# Minibinder variants against a DUF1722 domain-containing protein

## The starting design and how it sat

The target was a DUF1722 domain-containing protein from Lactobacillales, and the sequence used may represent one domain of it.

Target sequence: MEKWQVSWAQNKYWVMSRSQQYYNEIRVLAKENHWDEECQQRYEQILQEIDDMMPTRKTLTTAYQHVWGYFKKQATLEEKQNYQILLKKLEEKNDELGRYLVELTDKYEVKYLAESALIKRLREASK

Starting binder, 72 residues: MRTELERVLDEFRALFREEAQHGASFTEVLAVRPGDEDEDAGDESPAGRRRRLLRRFRARLAALWDRFFAAQ

This is the structural model for those sequences.
């Protein structure tokens, strides 16, 4: 695993939660698995800009639907129903769904999500 | 004796070699949305077959990812 691959795998949902445009740009940069210094510099610049961006209901919805996919097959009926309820209530200032997805990450021990920037930041926000 | 980390790294190399044989990049594998099996079912178009292939690669990548961070 190259360092940029680990970083991108960890940051992709965080970027997605803030900007689909930047998410798509990084996908183009990483096309063909050819990563040079210009790619690294642009990637780091994007991450810096993402850190200062506010989410929208739309960008949060997109990111959280991808996260939910990791639980979809194993989630109970009750958990699926609660996910749908919290998704309908989702707003920029009412992110009960984000907190719930952290709980599910812990319950189902999904390390890929636990190591992701999105889940780490959601966990920190709950302190 | 080989460590768990060394075994995991060898499995990553094998996965990436197989991905390359099918023209699948790391970023392309990561882009497949999890949980969309129904979109793939019965779709015998080139796009449908590729999504099923990429989904299998992503599942293997996720499992190896978990082992990698457990071995650190």
């Amino acid at each position: 695993m190259e360092k940029w691959q680990v970083s991108w795998a960890q940051n992709k949902y965080w970027v997605m939660s803030r900007s689909q445009q930047y998410y798509n740009e990084i996908r183009v940069l990483a096309k063909e698995n050819h990563w040079d210094e210009e790619c690294q510099q642009r990637y780091e610049q994007i991450l810096q800009e993402i850190d200062d961006m506010m989410p929208t209901r739309k960008t949060l919805t997109t990111a959280y639907q991808h996260v939910w996919g990791y639980f979809k097959k194993q989630a109970t009926l009750e958990e699926k129903q609660n996910y749908q309820i919290l998704l309908k209530k989702l707003e920029e200032k009412n992110d009960e769904l984000g907190r719930y997805l952290v709980e599910l990450t812990d319950k189902y021990e999904v390390k890929y999500l636990a190591e992701s920037a999105l889940i780490k930041r959601l966990r920190e926000a709950s302190k | 004796m080989r460590t768990e980390l060394e075994r995991v790294l060898d499995e990553f190399r094998a996965l990436f070699r197989e991905e390359a044989q099918h023209g699948a990049s790391f970023t392309e594998v990561l882009a497949v949305r999890p949980g969309d099996e129904d979109e793939d079912a019965g779709d015998e178009s080139p796009a449908g077959r590729r999504r099923r292939l990429l989904r299998r690669f992503r599942a293997r990548l996720a499992a190896l990812w978990d082992r990698f961070f457990a071995a650190q």

All structures here were predicted by computation, and each outcome was calculated from the modelled interface rather than measured.

The binder met the target with three helices and a loop. From helix 1, Phe12 and Phe16 rested against target Met1. In helix 2, Phe26 lay against target Met1, Trp4 and Gln5, while Thr27 touched target Arg27 and Ala30 and hydrogen-bonded to the latter's backbone. Binder Leu30 contacted target Ala9 and used its own backbone to hydrogen-bond to target Lys12.

In the binder's loop, Arg33 lay along target Gln65 and His66, with a hydrogen bond to the glutamine. Pro34 sat against target His66, Gly69 and Tyr70, and the backbone of Gly35 hydrogen-bonded to target Lys72. From helix 3, Trp65 covered target Met1, Val6, Ala9, Gln10 and Tyr112. Binder Asp66 touched target Lys111 and hydrogen-bonded to the backbone of target Tyr112, and binder Phe69 met target Glu115.

## The loop beside target residues 65 to 73

Each mutant was built on the best design so far, called the parent, and compared with it. Substitutions always refer to the binder.

Glu37→Trp gave a predicted loss. The glutamate had only grazed target Lys73, and with tryptophan the binder could not be placed reliably. An acidic side chain can attract a lysine without close packing, so replacing it with a large neutral ring may have removed a useful charge.

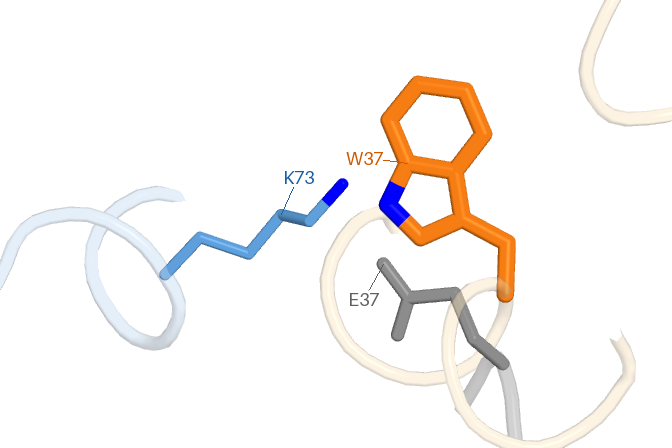
Glu37→Trp near target Lys73, with the old side chain in gray, the new one in orange and the target in blue. These views use one predicted model apiece and draw its polar contacts as dashes; the text counts only contacts that most of the models share.

Pro34→Asn was strongly disfavored by the calculation. Proline had fitted against target His66, Gly69 and Tyr70, whereas the mutant yielded no dependable binding geometry. The proline ring both restricts the backbone and offers a compact nonpolar surface, and a flexible, polar asparagine probably replaced neither function.

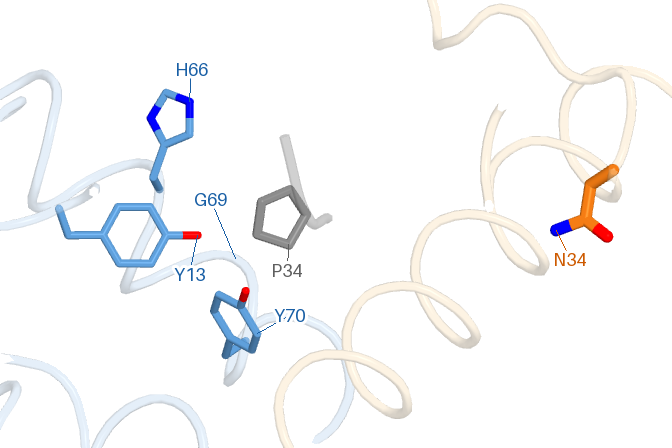
Pro34→Asn laid onto the parent's pose, with target Tyr13, His66, Gly69 and Tyr70.

Glu37→Asn was expected to reduce affinity greatly. The parent's glancing contact with target Lys73 gave way to a complex too uncertain to interpret. Since both a small amide and a bulky aromatic fared poorly here, loss of the negative charge was a plausible shared cause. The contacts did not explain why asparagine cost more than tryptophan.

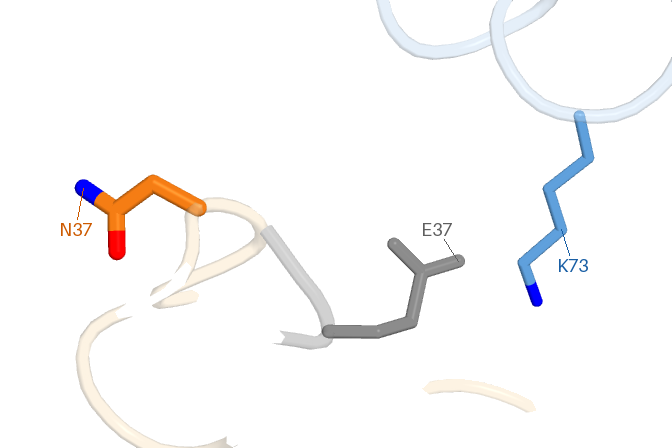
Glu37→Asn superimposed on the parent's pose, beside target Lys73.

For Gly35→Ile, the predicted loss was large. The glycine backbone had hydrogen-bonded to target Lys72, and no trustworthy placement emerged for the mutant. Glycine permits tight turns and close approaches that a β-branched side chain resists, so isoleucine may have distorted the loop or crowded the target helix.

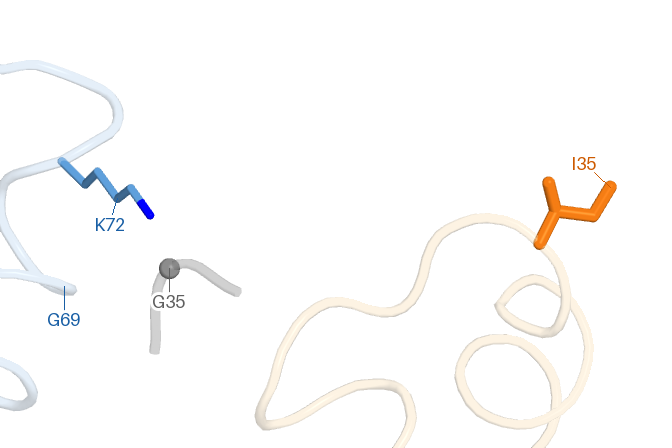
Gly35→Ile laid onto the parent's pose, with target Gly69 and Lys72.

Arg33→Phe was computed to be highly unfavorable. Arginine had lain against target Gln65 and His66 and hydrogen-bonded to the former, which a phenyl ring cannot do. The rigid, nonpolar ring may also have suited this polar patch poorly, although the mutant's position was too uncertain to show it.

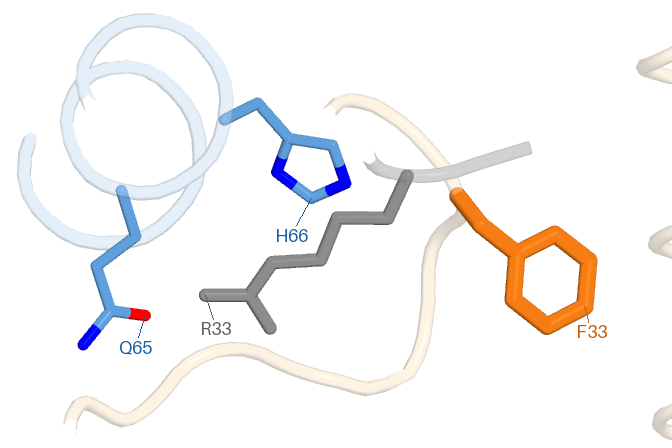
Arg33→Phe beside target Gln65 and His66.

The calculation disfavored Arg33→Pro. The substitution removed the long side chain that had reached target Gln65 and His66, and the model did not settle on a clear binding mode. Losing the hydrogen bond to the glutamine may have contributed. The starting design remained the parent.

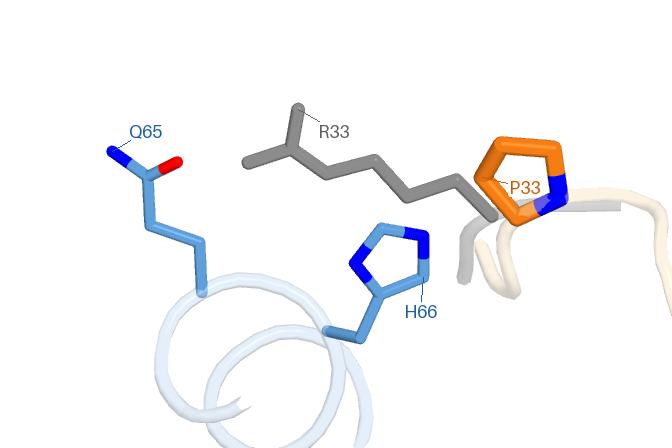
Arg33→Pro overlaid on the parent's pose, with target Gln65 and His66.

## Helices 2 and 3 against the target's N-terminal region

Thr27→Met gave a large predicted gain and was carried forward. Threonine had touched target Arg27 and Ala30; methionine kept both contacts and extended to target Trp4, Trp8 and Ile26. Its long, flexible, sulfur-containing side chain is well suited to aromatic and aliphatic surfaces that threonine is too short to reach.

That added nonpolar contact apparently outweighed the loss of threonine's hydrogen bond to the backbone of target Ala30. The gain also came despite binder Pro34 losing contact with target His66, and binder Asp66 losing its hydrogen bond to target Tyr112.

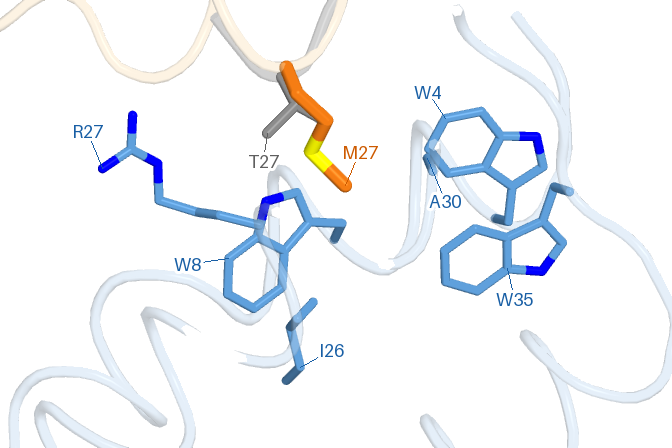
Thr27→Met among target Trp4, Trp8, Ile26, Arg27, Ala30 and Trp35.

Trp65→Phe was strongly favored by the calculation and joined Met27 in the parent. The smaller ring retained target Met1, Ala9 and Tyr112 but no longer reached target Val6 or Gln10. Elsewhere, binder Pro34 regained target His66, binder Asp66 recovered its hydrogen bond to the backbone of target Tyr112, and binder Arg58 formed one to target Tyr13. Binder Phe26 lost contact with target Met1.

One reading was that the bulky indole had kept neighboring parts of the binder from seating well, while phenylalanine preserved aromatic packing in less space. A side chain that touched less of the target could thus belong to a better predicted interface.

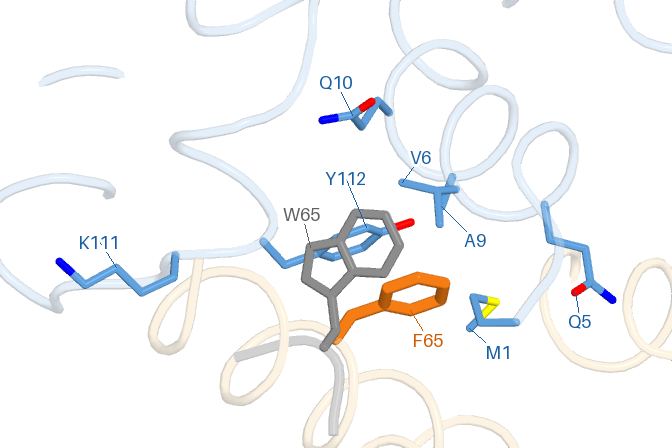
Trp65→Phe with target Met1, Gln5, Val6, Ala9, Gln10, Lys111 and Tyr112.

Phe26→Ser was expected to reduce affinity sharply. In the parent, the ring lay against target Trp4 and Gln5; with serine, the binder had no reliable position. A small hydroxyl side chain probably left uncovered part of the nonpolar surface around target Trp4, which binder Met27 also contacted.

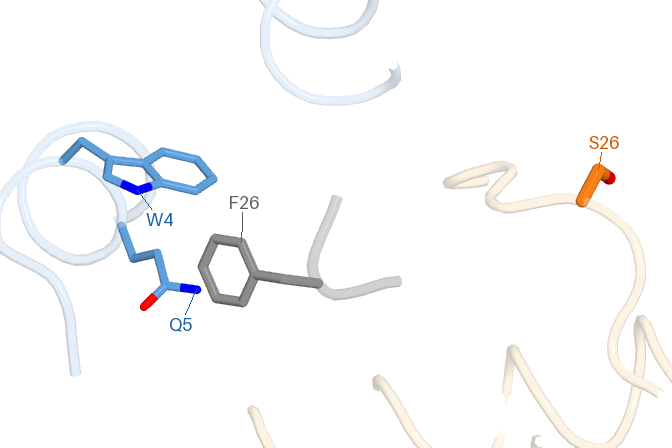
Phe26→Ser laid onto the parent's pose, beside target Trp4 and Gln5.

Phe68→Leu left predicted affinity essentially unchanged and was not adopted. Phenylalanine had contacted target Val6 in this parent, while leucine made no consistent contact with the target. That interaction therefore appeared dispensable, at least when the replacement was hydrophobic.

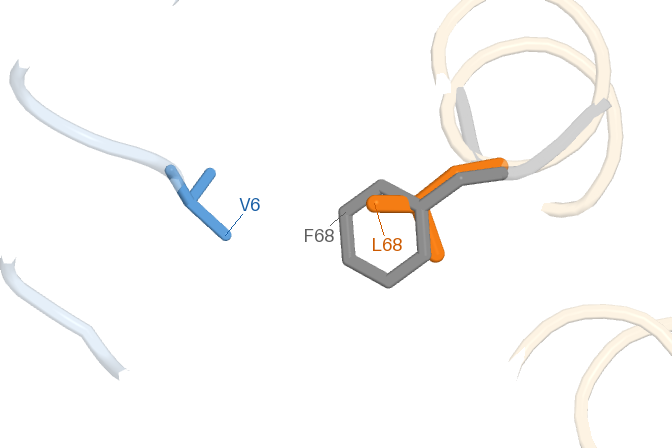
Phe68→Leu near target Val6.

With Phe68→Asn came a large predicted loss. A short polar amide replaced the ring that had met target Val6, and the complex could not be modelled with confidence. Given the leucine result, losing that contact was unlikely to be the whole cause. The position may have needed a nonpolar side chain to support the binder's own packing, and asparagine is also a poor helix former.

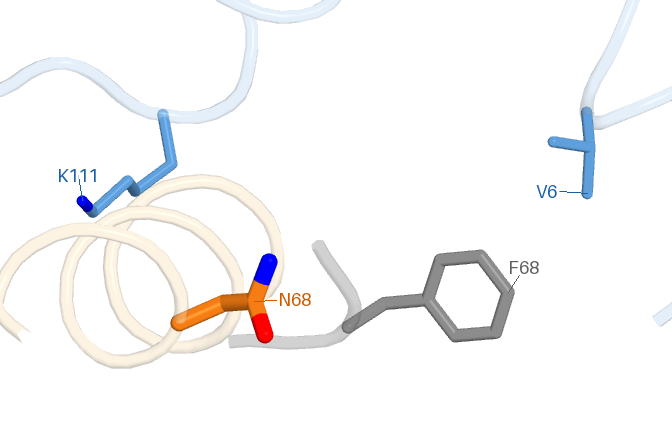
Phe68→Asn superimposed on the parent's pose, with target Val6 and Lys111.

Phe68→Tyr was computed to be very unfavorable. Tyrosine retained the ring that had touched target Val6, yet the mutant found no dependable placement. The contacts alone did not explain this. Taken together, the leucine, asparagine and tyrosine mutants suggested an environment that tolerated a change of shape but not a polar group, even one hydroxyl.

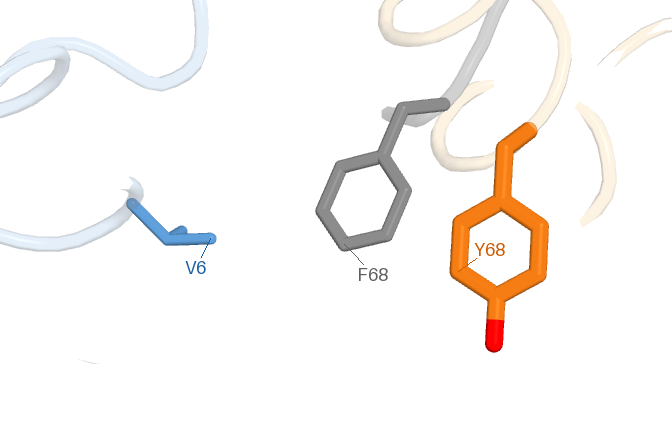
Phe68→Tyr overlaid on the parent's pose, near target Val6.

## The loop and helix 3 around target His66 and Tyr70

Arg33→Pro, now made in the parent carrying Met27 and Phe65, was computed to be neutral and was not kept. Arginine had contacted target Gln65 and His66, and proline held on to the histidine alone. The same substitution had been disfavored in the starting design, where arginine also hydrogen-bonded to the glutamine. With that bond already absent there may have been less to lose, or the altered helices may have anchored the binder well enough to tolerate the change.

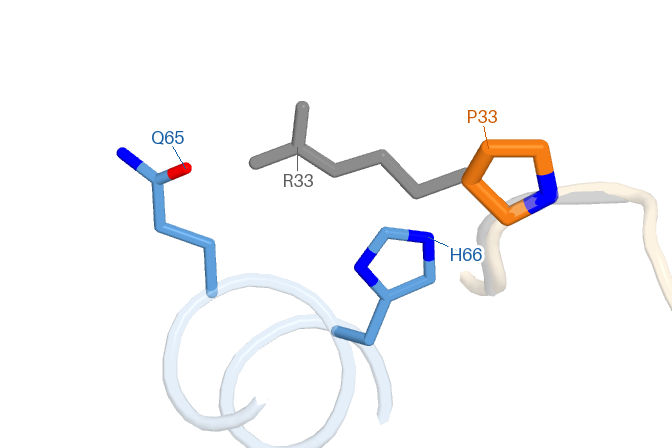
Arg33→Pro beside target Gln65 and His66.

Gly35→Ala produced a predicted loss. In this parent, glycine only brushed target Gly69, Lys72 and Lys73, and alanine kept just a faint contact with Lys72. Binder Phe65 picked up target Val6, but binder Pro34 lost target Tyr70. Even a methyl group seemed enough to shift the loop, consistent with the earlier isoleucine result.

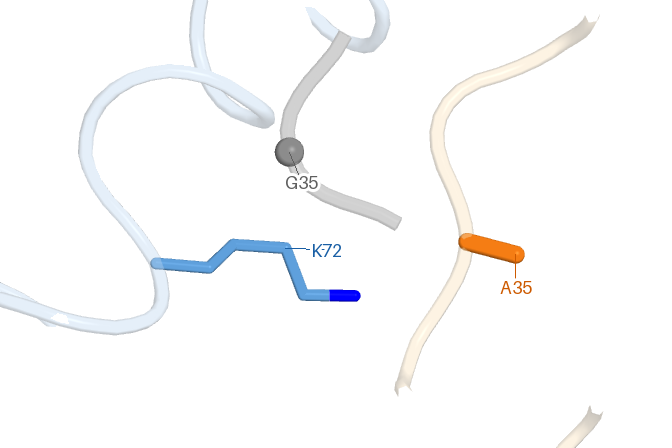
Gly35→Ala near target Lys72, with the parent laid onto the mutant's pose.

Arg58→Gln was expected to enhance affinity, and this mutant became the parent. Arginine had hydrogen-bonded to target Tyr13 and Tyr70, but it also held a positive charge close to target Lys12. Neutral glutamine gave up those bonds and only skimmed target Tyr70, while binder Ala62 came into contact with target Tyr112. Relief of charge repulsion, perhaps with closer seating of helix 3, probably counted for more than the lost hydrogen bonds.

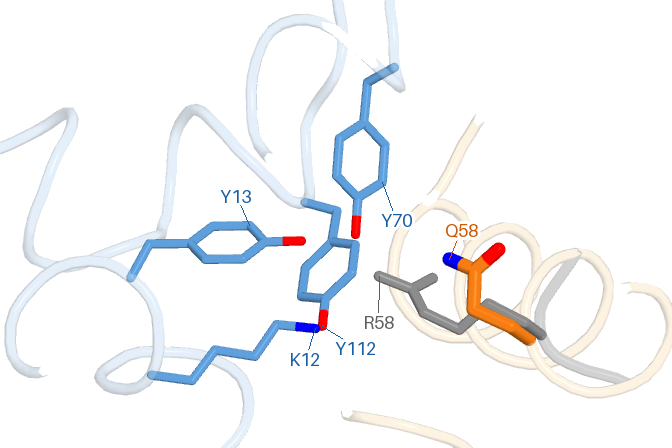
Arg58→Gln with target Lys12, Tyr13, Tyr70 and Tyr112.

Pro34→Thr was disfavored by the calculation. Threonine kept the contacts with target Gly69 and Tyr70 and added a hydrogen bond to the tyrosine, but it lost target His66. Binder Glu37 also ceased to rest against target Lys73. As with asparagine, a polar side chain seemed a poor exchange for the shape and rigidity of proline, which was retained.

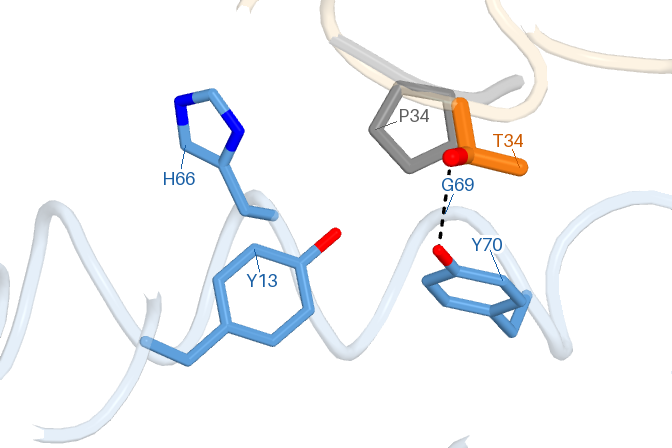
Pro34→Thr with target Tyr13, His66, Gly69 and Tyr70.

## The whole interface

The best design was Thr27→Met + Arg58→Gln + Trp65→Phe. It showed a large predicted gain over the start, and its interface was modelled with confidence.

Its sequence: MRTELERVLDEFRALFREEAQHGASFMEVLAVRPGDEDEDAGDESPAGRRRRLLRRFQARLAALFDRFFAAQ

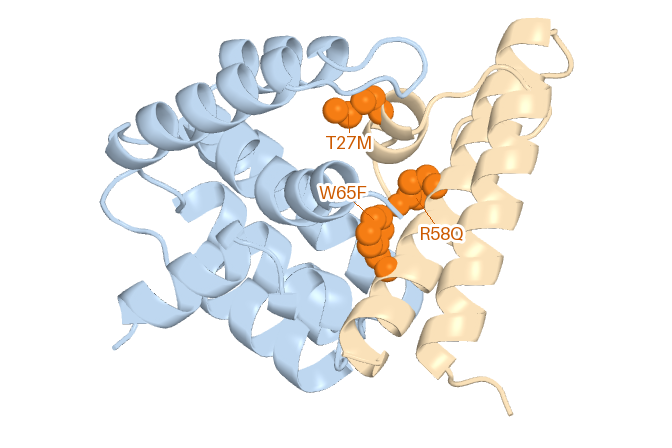
The whole final complex, with the target in pale blue, the binder in pale orange and the side chains that differ from the start as orange spheres.

The predictions favored well-fitted hydrophobic side chains against the target's N-terminal region. Binder position 27 was best served by a long, flexible one reaching target Trp4, Trp8 and Ile26, with an aromatic Phe26 beside it. At binder position 65, phenylalanine was preferred to tryptophan against target Met1, Ala9 and Tyr112, while position 68 accepted phenylalanine or leucine. Binder Phe12, Phe16, Leu30 and Phe69 extended this surface, and binder Asp66 hydrogen-bonded to the backbone of target Lys111 and Tyr112, though none of these was varied.

In the binder's loop, the predictions favored Pro34 against target His66, Gly69 and Tyr70, followed by glycine at 35 and an acidic residue at 37. In the best design, binder Asp36 and Glu37 formed salt bridges with target Lys72 and Lys73, respectively. Arginine was the safer choice at binder position 33, since proline matched it only with Met27 and Phe65 present. At position 58, near target Lys12, neutral glutamine was preferred.

By the same predictions, the features to avoid in a binder were a positive charge at 58, excess bulk at 65, polar side chains at 26, 34 or 68, a phenyl ring at 33, anything larger than glycine at 35, and loss of the negative charge at 37.